# Mutating a minibinder against RecX

The target is the regulatory protein RecX from Archangiaceae.

Target sequence: MKTRELFWQHVIQKRHDLLMALSKDKAASFEAAEREYLGLQKDLLKRARTEWERRHIKRLISQDILNEADYRARDWAEFSRALRRMRRLGYMDADAQLHAACLTVWASLRFRDKEPLAWAMMEDAERRLRRIRRGHFRREEGLETIAHVRARASRKGLSPPPAPEPPRRRAARAPLRLVPPAE

Starting binder sequence: DNEEDFEFLKKQVKKFFKKIKKLLKELRKVAAKGDSSDNKERMKEIKLEIYEILDVILDKLQRMKDLSGGDKKKLDFVISALEEVFEDLQEVKS

Backbone model:
């Protein structure tokens, strides 16, 4: 019997409790909740028994690092540093990589001098989404997000990249590549 | 601007809660059929799908919090809906 359902329920409940505490809107509560969430992530990683569980906890940590950087980064170098941390932290499934690509495109709206790199990641994410079964909730959500960010970028005068290369003949699920940070 | 992005995410989150409501209705229907092995497996599949959608909602909530500019009342609808889902999941037992 797999314990994946019980593990996932526990992770979701702890994230919900953290977000409820953060919504109470006290600066001290916010800082305390961040420390508690970091402690939760470390504790969950120690208790993980399967490679599946370890990968998902590492994905959550990576997503939180990227979301934090998206919130606080003042320039592309700071945001790019978070991308490097995500790659070093290891395991990312297709959904986590798609999330990272969408966050990169959101960040490119703030840091216009890096828009070509964000567009390339977004185009790769779009190709991956088009391979997912119609009706899958992540397909429509992802495509709507990309369309929204494109419309915002167009109104800001950001240029899209050149057309992407044709897809490979063998349609394996290729992971998205995170764009390396500027040197 | 931040308000346009917030409203976009709010619309997506509302769509996901509607999908969860449909899945909760299905979950309750399967639970009412009894404790057969097939029904228990179907219930697990539905719960897993709900948990996957909740994870996406929680990520979007984090971004909406960042976009809210400190106006925590803008998040009340998501927080209330999450509480309702967790209560409903607790009420449906295998």
């Amino acid at each position: 019997m797999k314990t994946r359902e019980l593990f996932w329920q526990h992770v979701i409940q702890k994230r919900h409790d953290l977000l409820m505490a953060l919504s109470k809107d006290k600066a001290a509560s916010f800082e305390a909740a961040e420390r508690e969430y970091l402690g939760l992530q470390k504790d969950l990683l120690k208790r993980a028994r399967t490679e599946w569980e370890r990968r998902h906890i590492k994905r959550l940590i990576s997503q939180d690092i990227l979301n934090e950087a998206d919130y606080r980064a003042r320039d592309w170098a700071e945001f790019s540093r978070a991308l490097r941390r995500m790659r070093r932290l290891g395991y990312m499934d297709a959904d986590a990589q798609l999330h990272a690509a969408c966050l990169t495109v959101w960040a490119s709206l703030r840091f216009r001098d890096k828009e070509p790199l964000a567009w390339a990641m977004m185009e790769d994410a779009e190709r991956r989404l088009r391979r997912i079964r119609r009706g899958h909730f992540r397909r429509e959500e992802g495509l709507e997000t990309i369309a929204h960010v494109r419309a915002r970028a167009s109104r800001k005068g950001l240029s899209p990249p050149p057309a992407p290369e044709p897809p490979r003949r063998r349609a394996a699920r290729a992971p998205l590549r995170l764009v390396p940070p500027a040197e | 601007d931040n308000e346009e992005d917030f409203e976009f995410l709010k619309k997506q989150v509302k769509k996901f809660f509607k999908k969860i409501k449909k899945l909760l209705k299905e979950l309750r229907k399967v639970a009412a059929k009894g404790d057969s092995s097939d029904n228990k497996e179907r219930m697990k599949e539905i719960k897993l799908e709900i948990y996957e959608i909740l994870d996406v909602i929680l990520d979007k909530l984090q971004r909406m919090k960042d976009l809210s500019g400190g106006d925590k009342k803008k998040l009340d609808f998501v927080i209330s809906a999450l509480e309702e889902v967790f209560e409903d999941l607790q009420e449906v037992k295998s």

All structures and outcomes here come from computational prediction, and none has been tested experimentally.

## Round 1: Arg63 to Gly and Phe86 to Thr

Arg63, on the binder's second helix, forms a salt bridge with the target's Asp70 and lies against its Trp106. Phe86, on the third helix, rests on the target's Ile12 and His16.

With both replaced, the design is expected to be a weaker binder than the start, which we keep. Gly63 makes no lasting contact, while Thr86 hydrogen-bonds to the target's His16 but no longer reaches Ile12. Losing the charge pair or the ring could be responsible, and glycine also tends to destabilize helices.

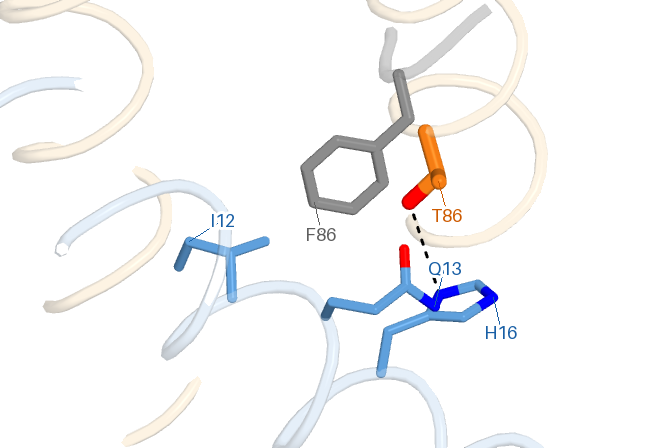
Phe86 to Thr beside the target's Ile12, Gln13 and His16, with the old side chain gray, the new one orange and target residues blue. In every panel, a dashed line is a polar contact in that particular model; a bond that most other predictions lack is treated as absent in the text.

## Round 2: Gln12 to Tyr and Arg63 to Gln

Gln12, on the binder's first helix, hydrogen-bonds to the target's Thr145 and the backbone of its Glu141. Arg63 is again paired with the target's Asp70.

This variant is expected to be a much weaker binder, so the starting design stands. Tyr12 leans on the target's Glu141 and Glu144 without either hydrogen bond, and Gln63 only grazes its Asp70, Trp106 and Arg110. Both sites give up specific polar interactions, which probably explains the drop.

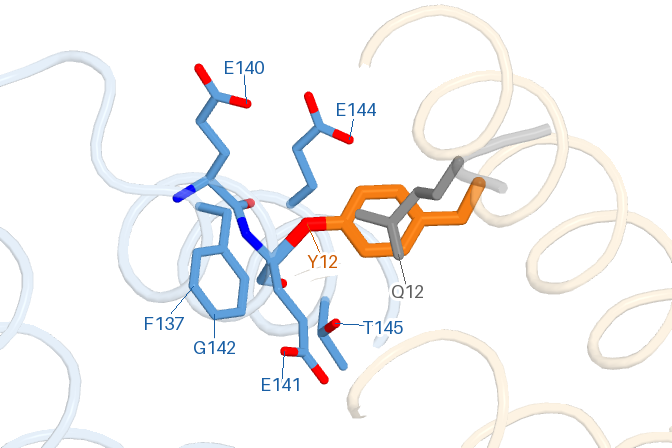
Gln12 to Tyr among the target's Glu141, Glu144 and Thr145.

## Round 3: Lys44 to Ser and Asp66 to Arg

On the binder's second helix, Lys44 hardly reaches the target's Glu5, and Asp66 sits against its Tyr71.

The pair is expected to make a stronger binder, and this becomes the best design so far. Ser44 touches the target's Met1 and hydrogen-bonds to its Glu5. Arg66 keeps the Tyr71 contact and adds a salt bridge to the target's Asp70, despite the nearby positive charge of its Arg110. Replacing an acid with a base beside Asp70 makes chemical sense, though the serine may contribute too.

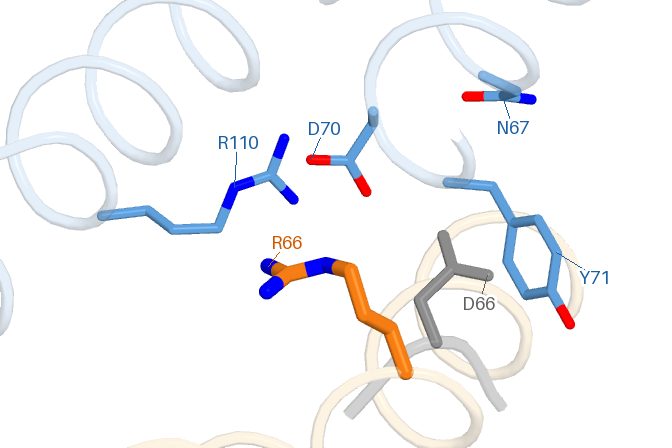
Asp66 to Arg near the target's Asp70, Tyr71 and Arg110.

## Round 4: Asp55 to Trp and Gln62 to Glu

Asp55, midway along the binder's second helix, lies on the target's Trp8 and Ile12 and forms salt bridges with its Arg15 and Arg59. Gln62 only brushes the target's Leu22 and Asn67.

Expected binding is about the same as for the best design so far, and neither mutation is kept. Trp55 spreads over the target's Trp8, Val11, Ile12, Arg15 and Leu60 and hydrogen-bonds to its Gln63. Glu62 pairs with the target's Arg15 and touches its Leu19. These gains may simply offset the aspartate's lost salt bridges.

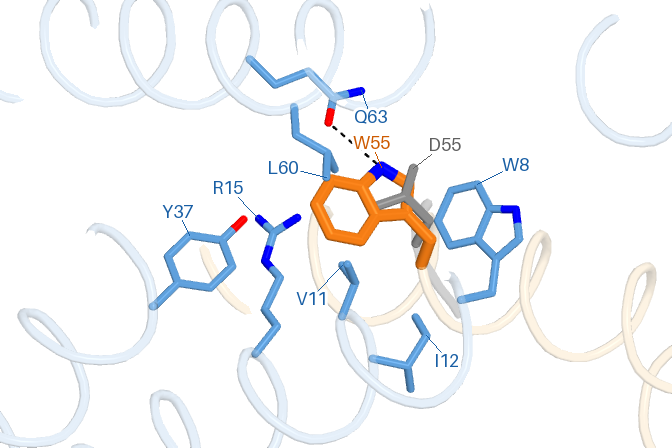
Asp55 to Trp amid the target's Trp8, Val11, Ile12, Arg15, Leu60 and Gln63.

## Round 5: Lys47 to Tyr and Asp59 to Tyr

Both sit on the binder's second helix. Lys47 pairs with the target's Glu5, while Asp59 pairs with its Arg15 and hydrogen-bonds to its Asn67.

The design is expected to be neither a stronger nor a weaker binder, and the tyrosines are dropped. Tyr47 rests on the target's Glu5, and Tyr59 on its Asn67 and His99. Ring packing seems to roughly compensate for the missing polar interactions.

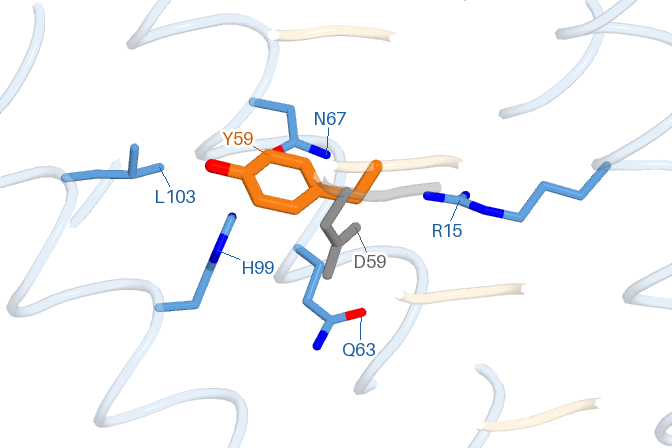
Asp59 to Tyr near the target's Arg15, Asn67 and His99.

## Round 6: Gln12 to Asp and Glu83 to Pro

The binder's Gln12 still hydrogen-bonds to the target's Thr145 and Glu141 backbone. Glu83, on the third helix, skims the target's His16 and Met20.

A weaker binder is expected, so we discard both. Asp12 loses the hydrogen bonds and brings negative charge close to the target's Glu141 and Glu144. Pro83 holds no contact and may distort its helix. Either could hurt, but tyrosine at position 12 also lost those bonds, suggesting that they matter.

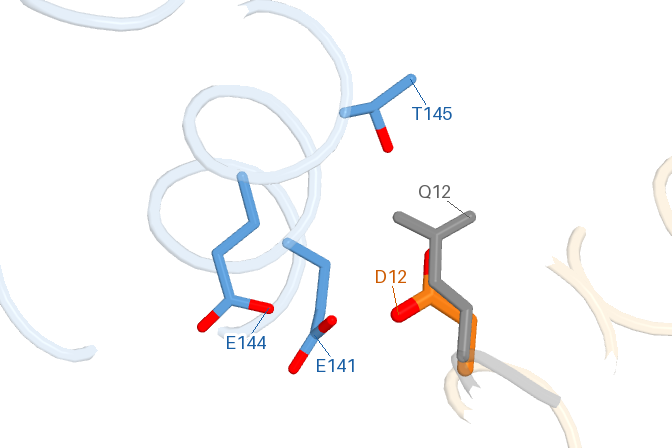
Gln12 to Asp beside the target's Glu141, Glu144 and Thr145.

## Round 7: Lys15 to Asn and Glu52 to Ile

Lys15, on the binder's first helix, forms a salt bridge with the target's Glu144. Glu52, on the second, touches its Phe137.

Predicted strength is essentially unchanged, and the best design so far stays. Asn15 has no stable partner, while Ile52 remains against the target's Phe137. Either the salt bridge is worth little, or a nonpolar neighbor for that ring makes up for it.

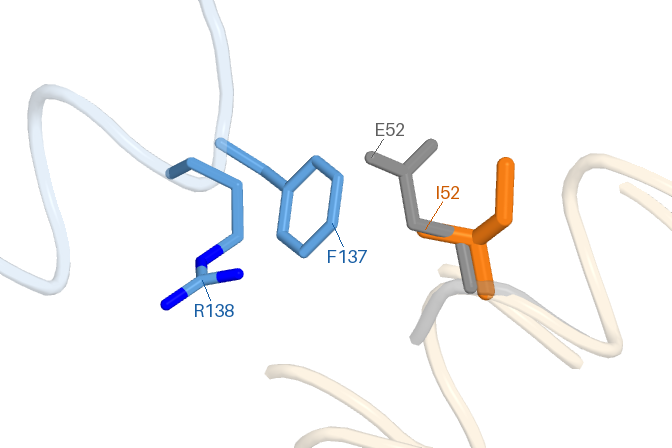
Glu52 to Ile next to the target's Phe137 and Arg138.

## Round 8: Lys65 to Ile

Lys65, late in the binder's second helix, lies against the target's Leu22.

This single mutation is expected to give a stronger binder and is carried forward. Ile65 contacts both Leu19 and Leu22 of the target, and a branched hydrocarbon probably suits these leucines better than a flexible, charged lysine. Other contacts shift too: the binder's Tyr51 gains a hydrogen bond to the target's Gln9, while Lys47 lets go of the target's Glu5.

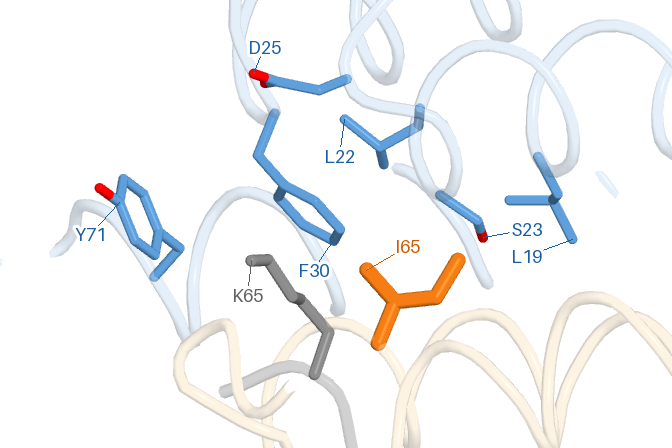
Lys65 to Ile beside the target's Leu19, Leu22 and Ser23.

## Round 9: Asp55 to Trp and Asp59 to Asn

These binder aspartates, a helical turn apart, both pair with the target's Arg15. Asp55 also pairs with its Arg59 and touches its Trp8.

We now have a design expected to be a stronger binder, and both mutations stay. Trp55 covers the same largely nonpolar patch as in round 4. Asn59 hydrogen-bonds to the target's Arg15, Gln63 and Asn67 and touches its His99. An amide can both donate and accept hydrogen bonds, which plausibly suits these mixed partners. The tryptophan brought no net gain earlier, but its companion mutation and background differed, so neither residue can take sole credit.

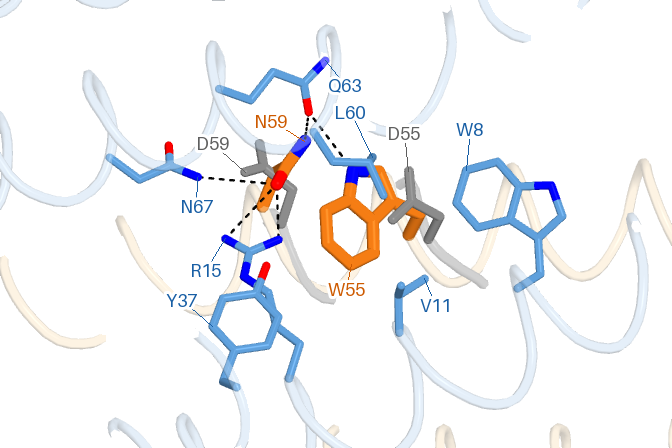
Asp55 to Trp and Asp59 to Asn with the target's Trp8, Val11, Arg15, Leu60, Gln63 and Asn67.

## Round 10: Glu52 to Leu and Lys60 to Arg

On the binder's second helix, Glu52 now touches the target's Trp8, and Lys60 forms a salt bridge with its Glu141.

The result is expected to be a far weaker binder and is set aside. Leu52 keeps the Trp8 contact, but Arg60 loses the target's Glu141 and scarcely reaches its His99 and Thr145. The binder's Tyr51 also loses its hydrogen bond to the target's Gln9. Since isoleucine seemed tolerated at position 52, the arginine is the likelier cause: it has lysine's charge but a bulkier tip.

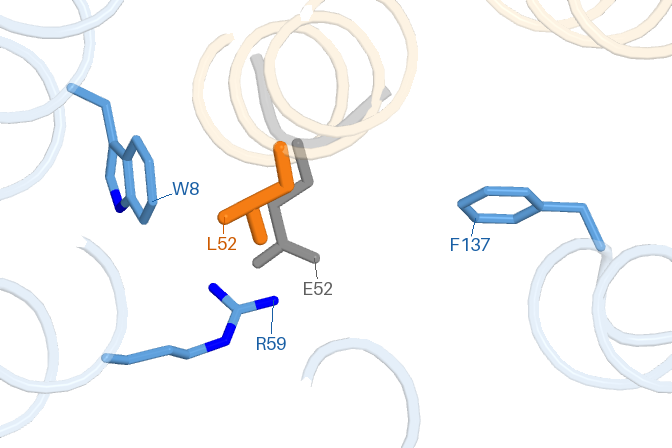
Glu52 to Leu near the target's Trp8, Arg59 and Phe137.

## Round 11: Glu4 to Phe and Phe8 to Tyr

Early in the binder's first helix, Glu4 lies on the target's His148 and Arg152 and pairs with its Arg155. Phe8 rests on the target's Glu144, Thr145 and His148.

Expected binding hardly moves, so neither is adopted. Phe4 keeps the same neighbors without the salt bridge. Tyr8 adds hydrogen bonds to the target's backbone at Glu144 and Thr145, but the binder's Gln12 loses its own to Glu141. Gains and losses apparently balance.

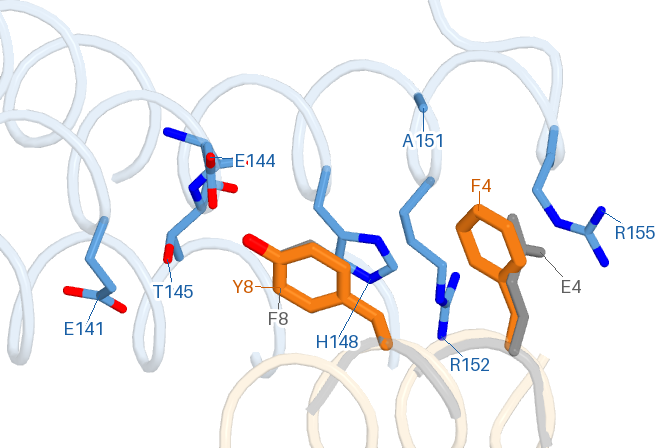
Glu4 to Phe and Phe8 to Tyr along the target's Glu144, Thr145, His148, Arg152 and Arg155.

## Round 12: Leu48 to Met and Leu58 to Ile

On the binder's second helix, Leu48 contacts the target's Arg4 and Glu5, and Leu58 its Ile12, Arg15 and Leu19.

The variant is expected to bind about as well as the best design so far, which we retain. Met48 keeps the same partners, while Ile58 trades the target's Ile12 for its His16. Both swaps preserve nonpolar character and approximate size, which is probably enough.

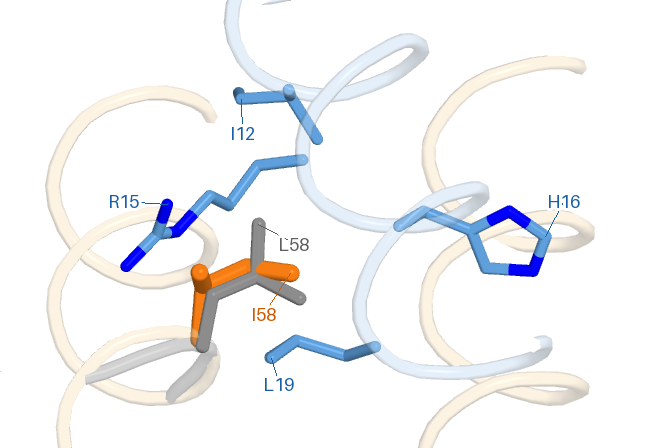
Leu58 to Ile against the target's Ile12, Arg15, His16 and Leu19.

## Round 13: Leu48 to Lys and Leu82 to Ile

The binder's Leu48 again lies on the target's Arg4 and Glu5. Leu82, on the third helix, contacts the target's His16, Leu19 and Met20, with a backbone hydrogen bond to His16.

These mutations are expected to yield a weaker binder, and both leucines stay. Lys48 finds no lasting partner, and the binder's Ser44 loses its hydrogen bond to the target's Glu5. Ile82 keeps its neighbors but not the backbone bond. Methionine held the contacts at position 48, so charge may be unwelcome there, though isoleucine's branching near the backbone could also cost something.

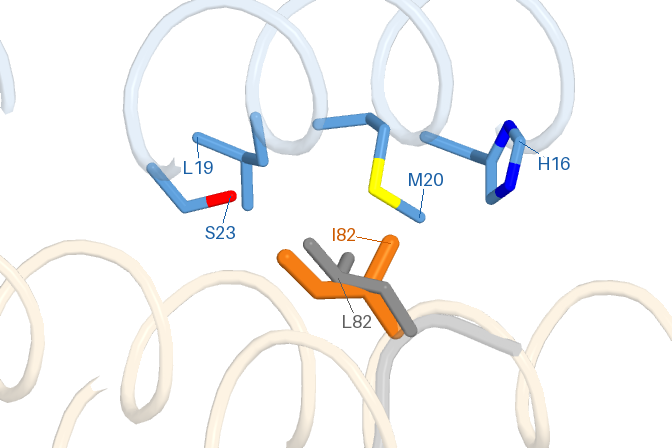
Leu82 to Ile beside the target's His16, Leu19 and Met20.

## Round 14: Asn59 to Asp and Arg66 to Ala

The binder's Asn59 hydrogen-bonds to the target's Arg15, Gln63 and Asn67. Arg66 pairs with the target's Asp70, hydrogen-bonds to that residue's backbone and touches Tyr71 and Arg110.

We expect a weaker binder from this pair, which is not kept. Asp59 regains the salt bridge to the target's Arg15 but loses the wider hydrogen bonding, and Ala66 has no persistent contact. This fits rounds 3 and 9 without revealing which position matters more.

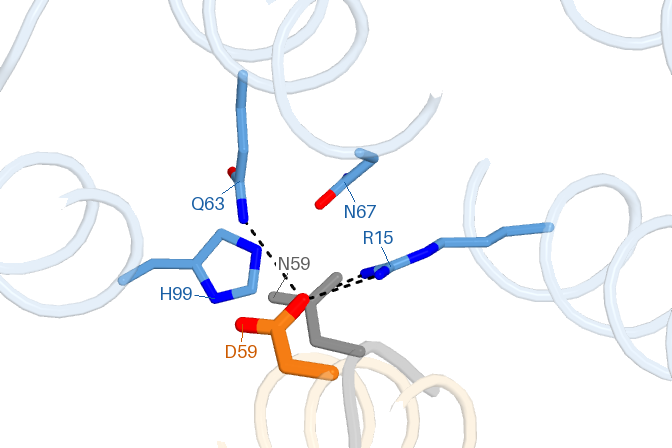
Asn59 to Asp among the target's Arg15, Gln63, Asn67 and His99.

## Round 15: Phe8 to Leu and Trp55 to Tyr

The binder's Phe8 rests on the target's Glu144, Thr145 and His148. Trp55 spans the target's Trp8, Val11, Ile12, Arg15 and Leu60 and hydrogen-bonds to its Gln63.

Binding is expected to be comparable, and neither mutation is retained. Leu8 still touches the target's Glu144 and His148, and Tyr55 its Trp8, Val11 and Leu60. Those shared contacts may be the ones that count.

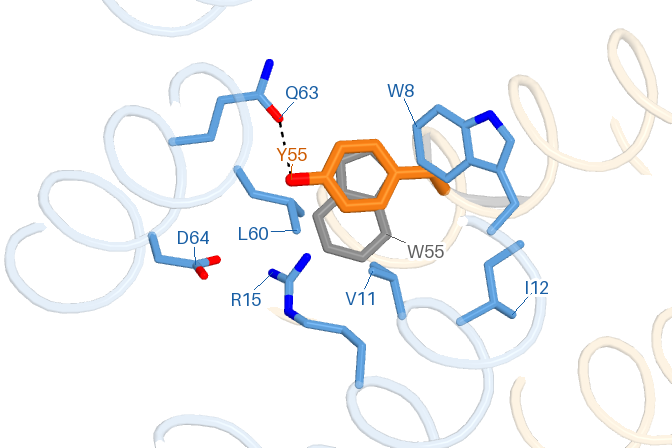
Trp55 to Tyr near the target's Trp8, Val11, Ile12, Arg15, Leu60 and Gln63.

## The final design

The best design overall comes from round 9 and is expected to be a much stronger binder than the start, with a confidently predicted interface. It carries Lys44 to Ser, Asp55 to Trp, Asp59 to Asn, Lys65 to Ile and Asp66 to Arg, all on the second helix.

Final binder sequence: DNEEDFEFLKKQVKKFFKKIKKLLKELRKVAAKGDSSDNKERMSEIKLEIYEILWVILNKLQRMIRLSGGDKKKLDFVISALEEVFEDLQEVKS

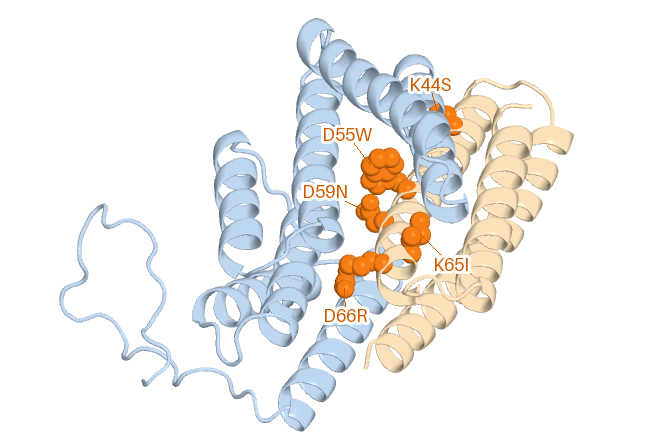
The final complex, with the target pale blue, the binder pale orange and side chains that differ from the start as orange spheres.

## What RecX wants from a binder

The predictions favor nonpolar side chains along the target's first helix. Isoleucine at binder position 65, against the target's Leu19 and Leu22, is the one gain shown in isolation. The other preferences are inferred from paired mutations: tryptophan or tyrosine at 55 over the target's Trp8, Val11 and Leu60, leucine or methionine at 48, and leucine or isoleucine at 58.

At the polar sites, they favor the binder's Gln12 bonding to the target's Thr145 and Glu141 backbone, Lys60 pairing with its Glu141, and Arg63 and Arg66 meeting its Asp70. Asn59 suits the target's Arg15, Gln63 and Asn67, and Ser44 may help at its Glu5. Binder positions 4, 8 and 15 look more forgiving.

The predictions argue against an acid or a bulky ring at binder position 12, arginine at 60, lysine at 48, and removing either arginine that faces the target's Asp70. Glycine or proline within the binder's helices also looks risky, as does shrinking its Phe86 or swapping its Leu82 for isoleucine.